Side-chain changes in a minibinder against a Myroides tissue inhibitor of metalloproteinase

A surface made mostly of β-strands asks a helical binder to cover exposed nonpolar side chains while also satisfying the polar and charged groups among them. That is the problem posed by this site on the tissue inhibitor of metalloproteinase from Myroides, which is approached here by a 63-residue, two-helix minibinder. Every structure below is computed, and every effect on binding is a prediction rather than a measurement.

Target sequence: MKNPLFLILFLCSSVFVHAQKKCTIDYEIVNDSTNVRKTNDVLVYEEIKERGSNTLFFSLIKSDDNHFLHVQLIQKSQDFIPITCVNYRSIISFKLNNGRVLSTYYIGDEKCDTYIYDKENKNNIRILSTSFLLKTEDLQYLKESPIEKVQVRYANQAIPYTIKKELESTQLEVNSQPSAFFIDNIPCLLQ

Starting binder: RRKLTLEDVYEIRREFYEEVEAFRRRISSSSSSSSSSDLFAYIRMAAAFEDFFETLLHLARRQ

The two are predicted to dock like this:
């Protein structure tokens, strides 16, 4: 009965590798009037379907005293993809592993995804790129516990996303640690 | 610290366009099979920065 011990050791190894990764800053402007930073994009969700895929990317933005979660939803399909929008009622909610629930709010005008056709792969693609306001007092809580679940309330529906500790994407050729997103990226944003 | 102005946002956008143009030129000079993930990264980067500037414009206009 040695197999359960080996499985536990593999999971521990994945956690150690995850804890060693650091964020990077993709974009930074600092001058007398402005302090703006954006962290790198992290793949936090991927669903592969027979005729397409859905992916979700997160990054963080700081503009002076304001903080945002930047979100990209990318839908690929050989079939028709319905439009997805965010509006004044849109919210992203996080359930953390420690049981805490936190929310972020869309503050802009109504925004809808953009359509692109990928002729090489014969896919319809819709990309929604949008930012949600993070409350400054919530940053301390977000960095203390991994994410268990994310719910995005789009204009016409709310979609839950279960967040993995390790995510390997063959199609995008990336590996990520989605559950540690805030733990890994908030310190980089605030430095 | 003063509030973010429209002029600040336009300055940020100008600096970003220079970086985006540099990335586009690098992709144009590459034709390897790995270039499909570079093109996808470019599309994501451009969409992310467009949203970033829209967000900053929104903040500046609500002054």
């Amino acid at each position: 009965m040695k197999n359960p011990l080996f499985l536990i050791l593999f999971l521990c190894s994945s956690v150690f590798v995850h804890a060693q990764k650091k964020c990077t800053i993709d974009y930074e402007i600092v001058n007398d009037s402005t302090n703006v930073r954006k962290t790198n994009d992290v793949l936090v969700y991927e669903e592969i379907k027979e005729r397409g895929s859905n992916t979700l990317f997160f990054s963080l933005i700081k503009s002076d005293d304001n903080h945002f979660l930047h979100v990209q939803l990318i839908q690929k399909s050989q079939d028709f993809i319905p439009i997805t929008c965010v509006n004044y009622r849109s919210i992203i909610s996080f359930k953390l592993n420690n049981g805490r629930v936190l929310s972020t709010y869309y503050i802009g005008d109504e925004k809808c995804d953009t359509y692109i056709y990928d002729k090489e792969n014969k896919n319809n693609i819709r990309i929604l790129s949008t930012s949600f306001l993070l409350k400054t007092e919530d940053l301390q809580y977000l960095k203390e516990s991994p994410i268990e679940k994310v719910q995005v309330r789009y204009a016409n529906q709310a979609i839950p996303y279960t967040i993995k500790k390790e995510l390997e994407s063959t199609q995008l050729e990336v590996n990520s640690q989605p559950s540690a997103f805030f733990i890994d990226n908030i310190p980089c944003l605030l430095q | 610290r003063r509030k973010l102005t429209l002029e600040d946002v336009y300055e940020i956008r100008r600096e970003f366009y220079e970086e985006v143009e540099a990335f586009r030129r690098r992709i144009s000079s590459s034709s390897s099979s790995s270039s499909s993930s570079d093109l996808f990264a470019y599309i994501r980067m451009a969409a992310a920065f467009e949203d970033f500037f829209e967000t900053l414009l929104h903040l500046a206009r609500r002054q």

At the outset, the binder's first helix lies along target Tyr27 and Ile29, and its second crosses the strands bearing His70, Gln72 and Ser129. Each step mutates the running best and is compared with it.

It would seem that Phe23→Arg, in the first helix, leaves predicted affinity for the target higher. The phenylalanine has no persistent partner, whereas the arginine forms a salt bridge with target Asp26. Elsewhere, binder Phe40 gains target Ile125 and binder Ile12 loses target Ile29. The likely benefit is that an idle ring gives way to a positive charge within reach of a carboxylate. The mutation is carried forward.

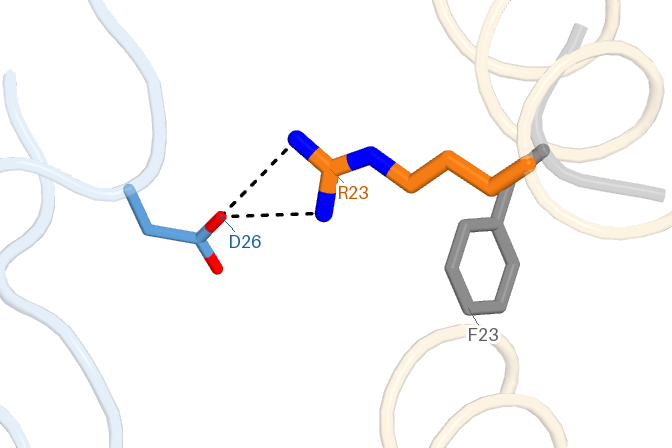
Phe23→Arg beside target Asp26, with the old side chain in gray, the new one in orange and target residues in blue. Each close-up shows one of several predicted models, with close polar atoms joined by dashes; the text follows the consensus of the predictions, so the two can differ.

Modeling suggests that, upon Ile12→Val, the binder retains its affinity for the target. This first-helix side chain loses a methylene and shifts from target Thr34 to Ile29. One small packing contact appears to replace another, and Ile12 stays.

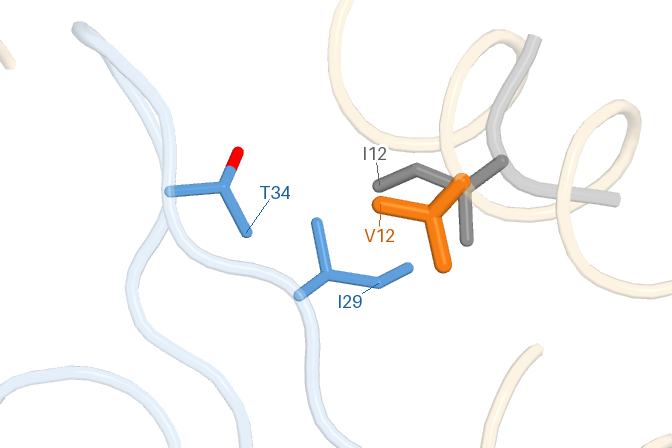
Ile12→Val with target Ile29 and Thr34.

In the event of Phe16→Leu, one turn along, predicted affinity increases. Phenylalanine rests against target Tyr27 and Ile29, while leucine keeps only Tyr27, and binder Leu59 picks up target Asn66. A branched aliphatic group may fit here more easily than a rigid ring, although the contacts alone do not explain the gain. Leu16 joins the running best.

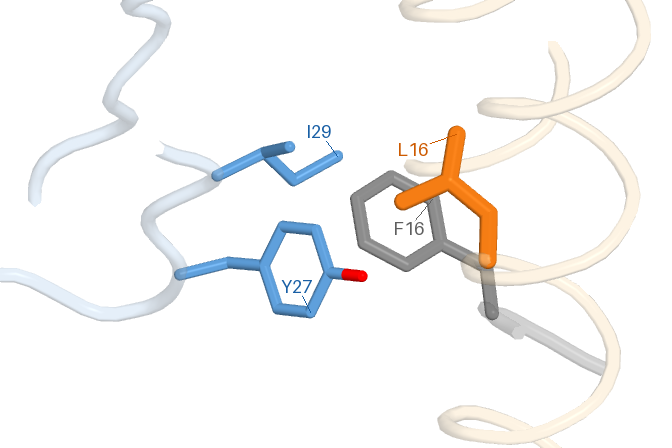
Phe16→Leu with target Tyr27 and Ile29.

Arg1→Gly/Ala48→Ser is expected to render the binder about as potent at binding as the running best. Glycine gives up the N-terminal arginine's salt bridge with target Asp64. In the second helix, serine only grazes target Lys38, His70, Gln72 and Ser129, as alanine does, so its hydroxyl finds no steady partner. Neither mutation is kept.

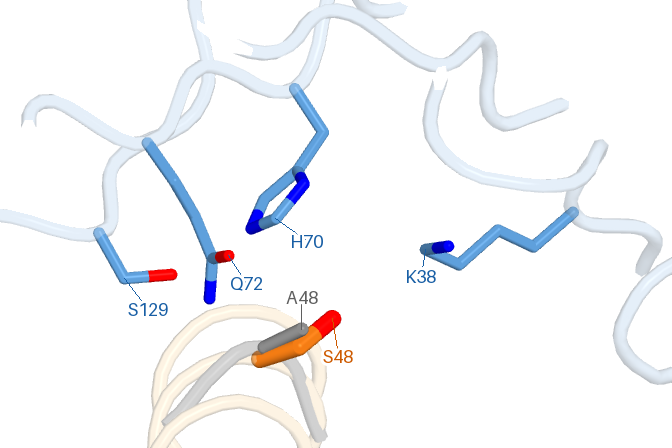
Ala48→Ser among target Lys38, His70, Gln72 and Ser129.

Binding is next examined for Arg1→Glu/Leu4→Lys/Leu56→Phe, and the computed result is a large loss. The variant cannot be placed reliably on the target, so its contacts are unknown. In the running best, binder Arg1 pairs with target Asp64, Leu4 in the same loop skims Thr34 and Ser63, and Leu56 in the second helix skims Val36 and Ser63. Charge repulsion, a lost nonpolar side chain and crowding by the ring are all plausible, but they cannot be separated. The variant is discarded.

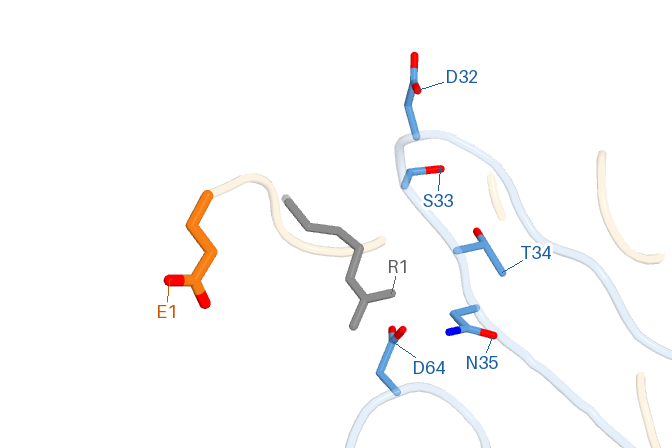
Arg1→Glu, laid onto the earlier design's pose, near target Asp32, Ser33, Thr34, Asn35 and Asp64.

When His58→Ala is evaluated, the resulting binder is predicted to be tighter than the running best. The histidine, late in the second helix, lies against target Ile107 and Gly108 and hydrogen-bonds to the Ile107 backbone. Alanine keeps only the nonpolar contact with Ile107, which binder Arg62 now reaches too. A small, helix-favoring residue may let the helix settle against this loop, outweighing the lost bond. Ala58 is adopted.

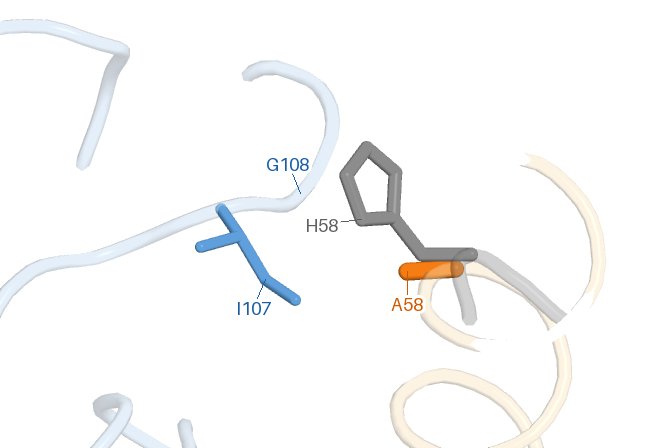
His58→Ala beside target Ile107 and Gly108.

It would seem that Ala47→Leu leaves modeled affinity where it was. The alanine side chain, midway along the second helix, sits at the fringe of target Gln72, Ile127 and Ser129, whereas leucine extends to Thr114 and Ile127. There appears to be room for the larger group but little reward for filling it, and Ala47 remains.

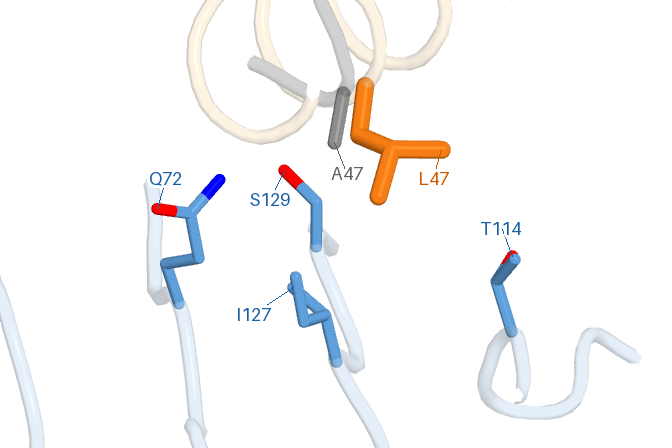
Ala47→Leu with target Gln72, Thr114, Ile127 and Ser129.

Modeling suggests that, upon Asp51→Glu, the binder loses much of its affinity. From the center of the second helix, aspartate nestles against target His70, Ser129 and Thr130, hydrogen-bonds to Ser131 and forms a salt bridge with Lys111. Glutamate still bonds to Ser131 but loses His70 and Lys111. Other contacts shift as well, with binder Arg44 no longer lying against target Gln72. Since the charge is unchanged, the extra methylene probably carries the carboxylate out of position. Asp51 is retained.

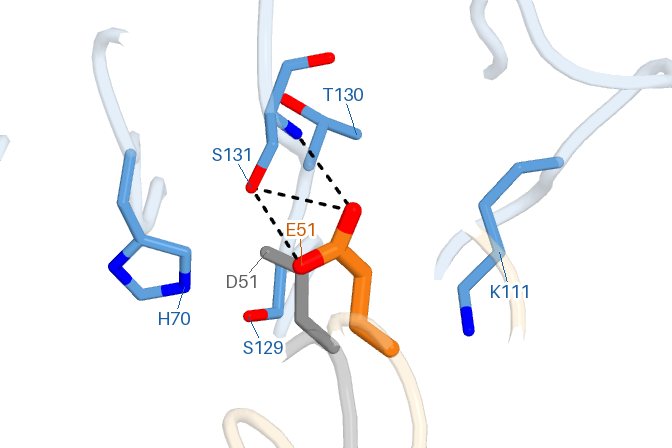
Asp51→Glu among target His70, Lys111, Ser129, Thr130 and Ser131.

With Ala48→Ser/Phe52→Val, both in the second helix, affinity is expected to increase. Serine now hydrogen-bonds to target His70, while valine largely withdraws from the contacts that phenylalanine makes with target Tyr27, Val36 and Ile61. Binder Leu4, Asp8 and Leu16 gain target Thr34, Ser33 and Ile29, respectively, although binder Glu19 and Ser36 lose their partners. Ser48 formed no such bond when Phe52 was present, so removing the ring may let it approach His70. Neither mutation is tested alone, and both are carried forward.

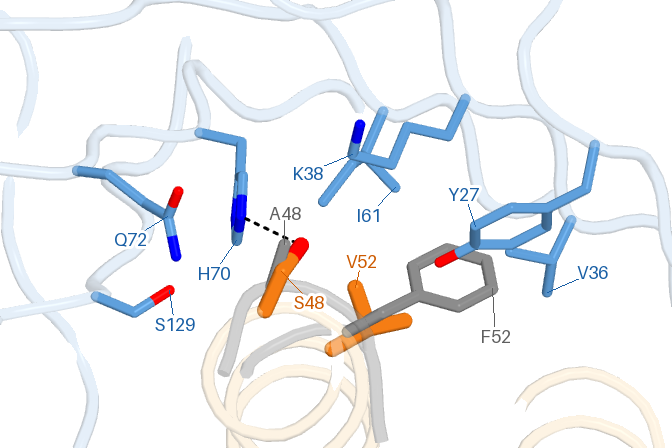
Phe52→Val and Ala48→Ser with target Tyr27, Val36, Lys38, Ile61, His70, Gln72 and Ser129.

Glu15→Asp/Ala58→Asn/Arg62→Phe is predicted to make the binder less potent at binding than the running best. In the first helix, aspartate keeps glutamate's contact with target Ile29. In the second, asparagine touches target Gly108 as well as Ile107, and phenylalanine takes over arginine's contact with Ile107. Binder Arg44 loses its packing against target Gln72, while other contacts appear. Aspartate and asparagine both favor helices less than the residues they replace, which may matter, but the contacts single out no cause. The set is dropped.

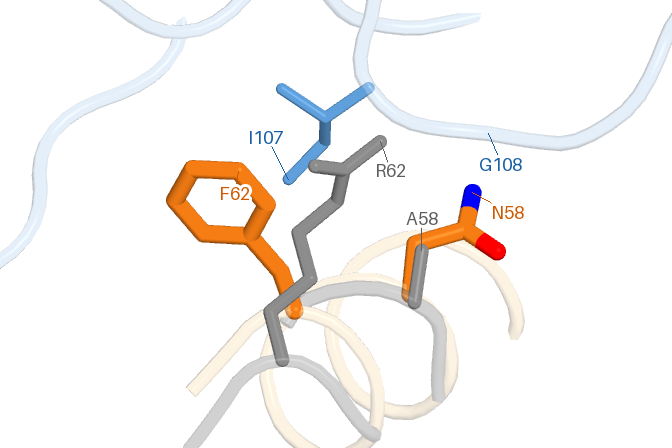
Ala58→Asn and Arg62→Phe beside target Ile107 and Gly108.

Binding is then examined for Glu19→Ile/Ile43→Ala/Leu59→Phe, and the predicted result is a gain over the running best. In the first helix, isoleucine covers target Tyr27 and Ile29, where glutamate has no stable contact. In the second, alanine preserves the contact with target Ile116, and phenylalanine extends leucine's reach from target Asn66 and Phe68 to Ile107 and Leu133. Binder Ile12 also gains target Val36, and binder Glu15 bonds to target Asn31. Greater nonpolar burial at two separate patches is a reasonable explanation, though the credit cannot be divided. All three mutations are kept.

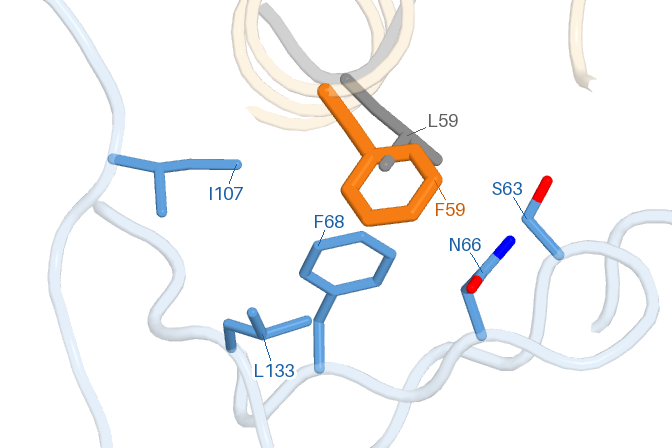
Leu59→Phe with target Ser63, Asn66, Phe68, Ile107 and Leu133.

When Arg2→Lys is evaluated, the binder is computed to be about as tight as the running best. Both versions of this loop residue hydrogen-bond to the backbone of target Ser33. Lysine adds a salt bridge with target Asp64, while binder Arg44 loosens against target Gln72. An ion pair on a presumably mobile, solvated terminus may be worth little, and Arg2 stays.

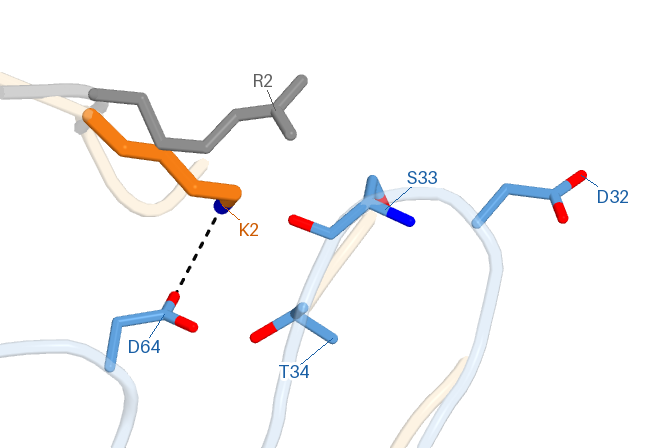
Arg2→Lys near target Asp32, Ser33, Thr34 and Asp64.

It would seem that Leu16→Arg leaves predicted affinity far lower. Leucine by now spans target Tyr27 and Ile29, but arginine holds only Ile29. The bond from binder Glu15 to target Asn31 disappears, as does the contact of binder Phe40 with target Ile116. A charged group is probably costly on this nonpolar patch, especially as phenylalanine and leucine both reach Tyr27 and arginine does not. Leu16 is retained.

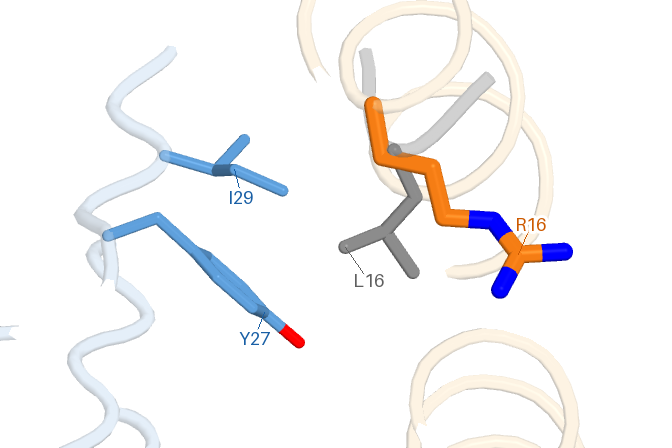
Leu16→Arg with target Tyr27 and Ile29.

Modeling suggests that, upon Arg1→Gly/Glu50→Gln, the binder keeps its affinity. Glycine all but abandons arginine's contact with target Asp65, and position 50, in the second helix, has no lasting partner as either acid or amide. The backbone bond from binder Ala47 to target Ser129 is lost without evident cost. Both mutated positions appear peripheral, and the running best is unchanged.

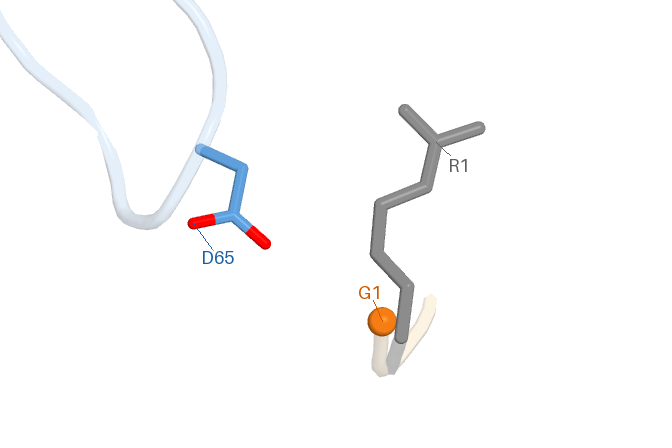
Arg1→Gly beside target Asp65.

In the event of Asp8→Ala, early in the first helix, affinity is expected to stay put. Alanine cannot make aspartate's hydrogen bond to target Ser33, and binder Leu56 slips off target Phe68. A bond at the edge of the site may be readily replaced by water. Asp8 remains.

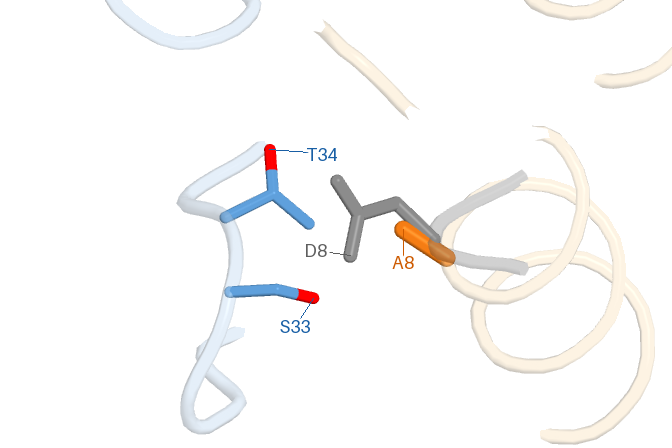
Asp8→Ala near target Ser33 and Thr34.

Arg2→Lys/Ile12→Val/Glu18→Arg is predicted to leave the binder roughly as potent at binding as the running best. Lysine here loses the bond to target Ser33, valine keeps target Val36 but not Thr34, and first-helix position 18 stays clear of the target with either charge. Binder Glu11 replaces Glu15 as the partner of target Asn31. The result agrees with the tolerance seen for Lys2 and Val12 individually, and the set is not adopted.

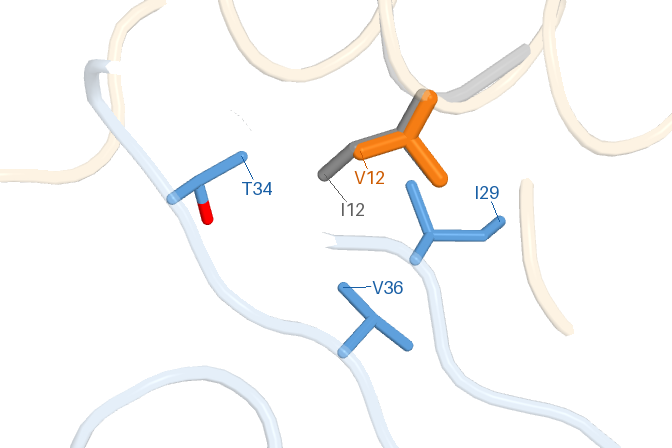
Ile12→Val with target Ile29, Thr34 and Val36.

The best design overall carries Phe16→Leu/Glu19→Ile/Phe23→Arg/Ile43→Ala/Ala48→Ser/Phe52→Val/His58→Ala/Leu59→Phe. It is predicted to bind far better than the starting design, with a confidently modeled interface.

Final binder: RRKLTLEDVYEIRRELYEIVEARRRRISSSSSSSSSSDLFAYARMAASFEDVFETLLAFARRQ

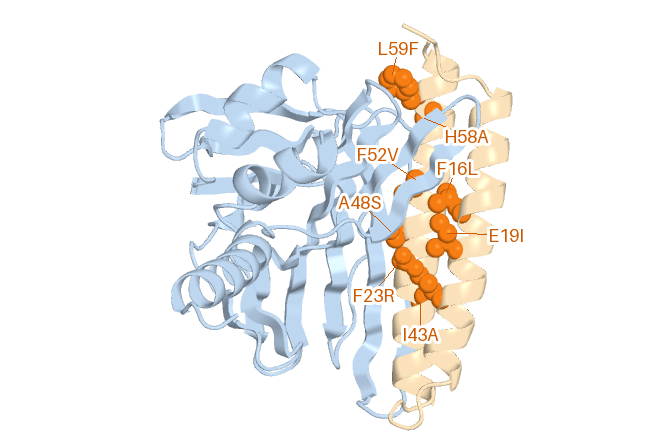
The whole final complex, with the target in pale blue, the binder in pale orange and side chains that differ from the start as orange spheres.

The predictions favor a binder with a precise polar center and nonpolar contacts around it. Binder position 51 calls for the short carboxylate of aspartate, set among target His70, Lys111 and Ser131. Nearby, Ser48 bonds to target His70 when accompanied by the smaller Val52. Along the first helix, aliphatic residues at 16 and 19 cover target Tyr27 and Ile29, and arginine at 23 pairs with target Asp26. At the end of the second helix, alanine is favored at 58, beside target Ile107, and Phe59, introduced with other mutations, reaches target Phe68 and Leu133. Binder Phe40 against target Ile74, Ile116 and Ile125, Arg44 with target Asp41 and Gln72, and Glu54 with target Lys111 also carry the modeled interface, although none is tested by mutation.

The clearest things to avoid are a longer acid at 51 and arginine at 16. The combinations Arg1→Glu/Leu4→Lys/Leu56→Phe and Glu15→Asp/Ala58→Asn/Arg62→Phe are also disfavored, with no single mutation to blame. The substitutions tried at binder positions 2, 8, 12, 18, 47 and 50 change predicted binding little, so an added contact helps only in some parts of this site.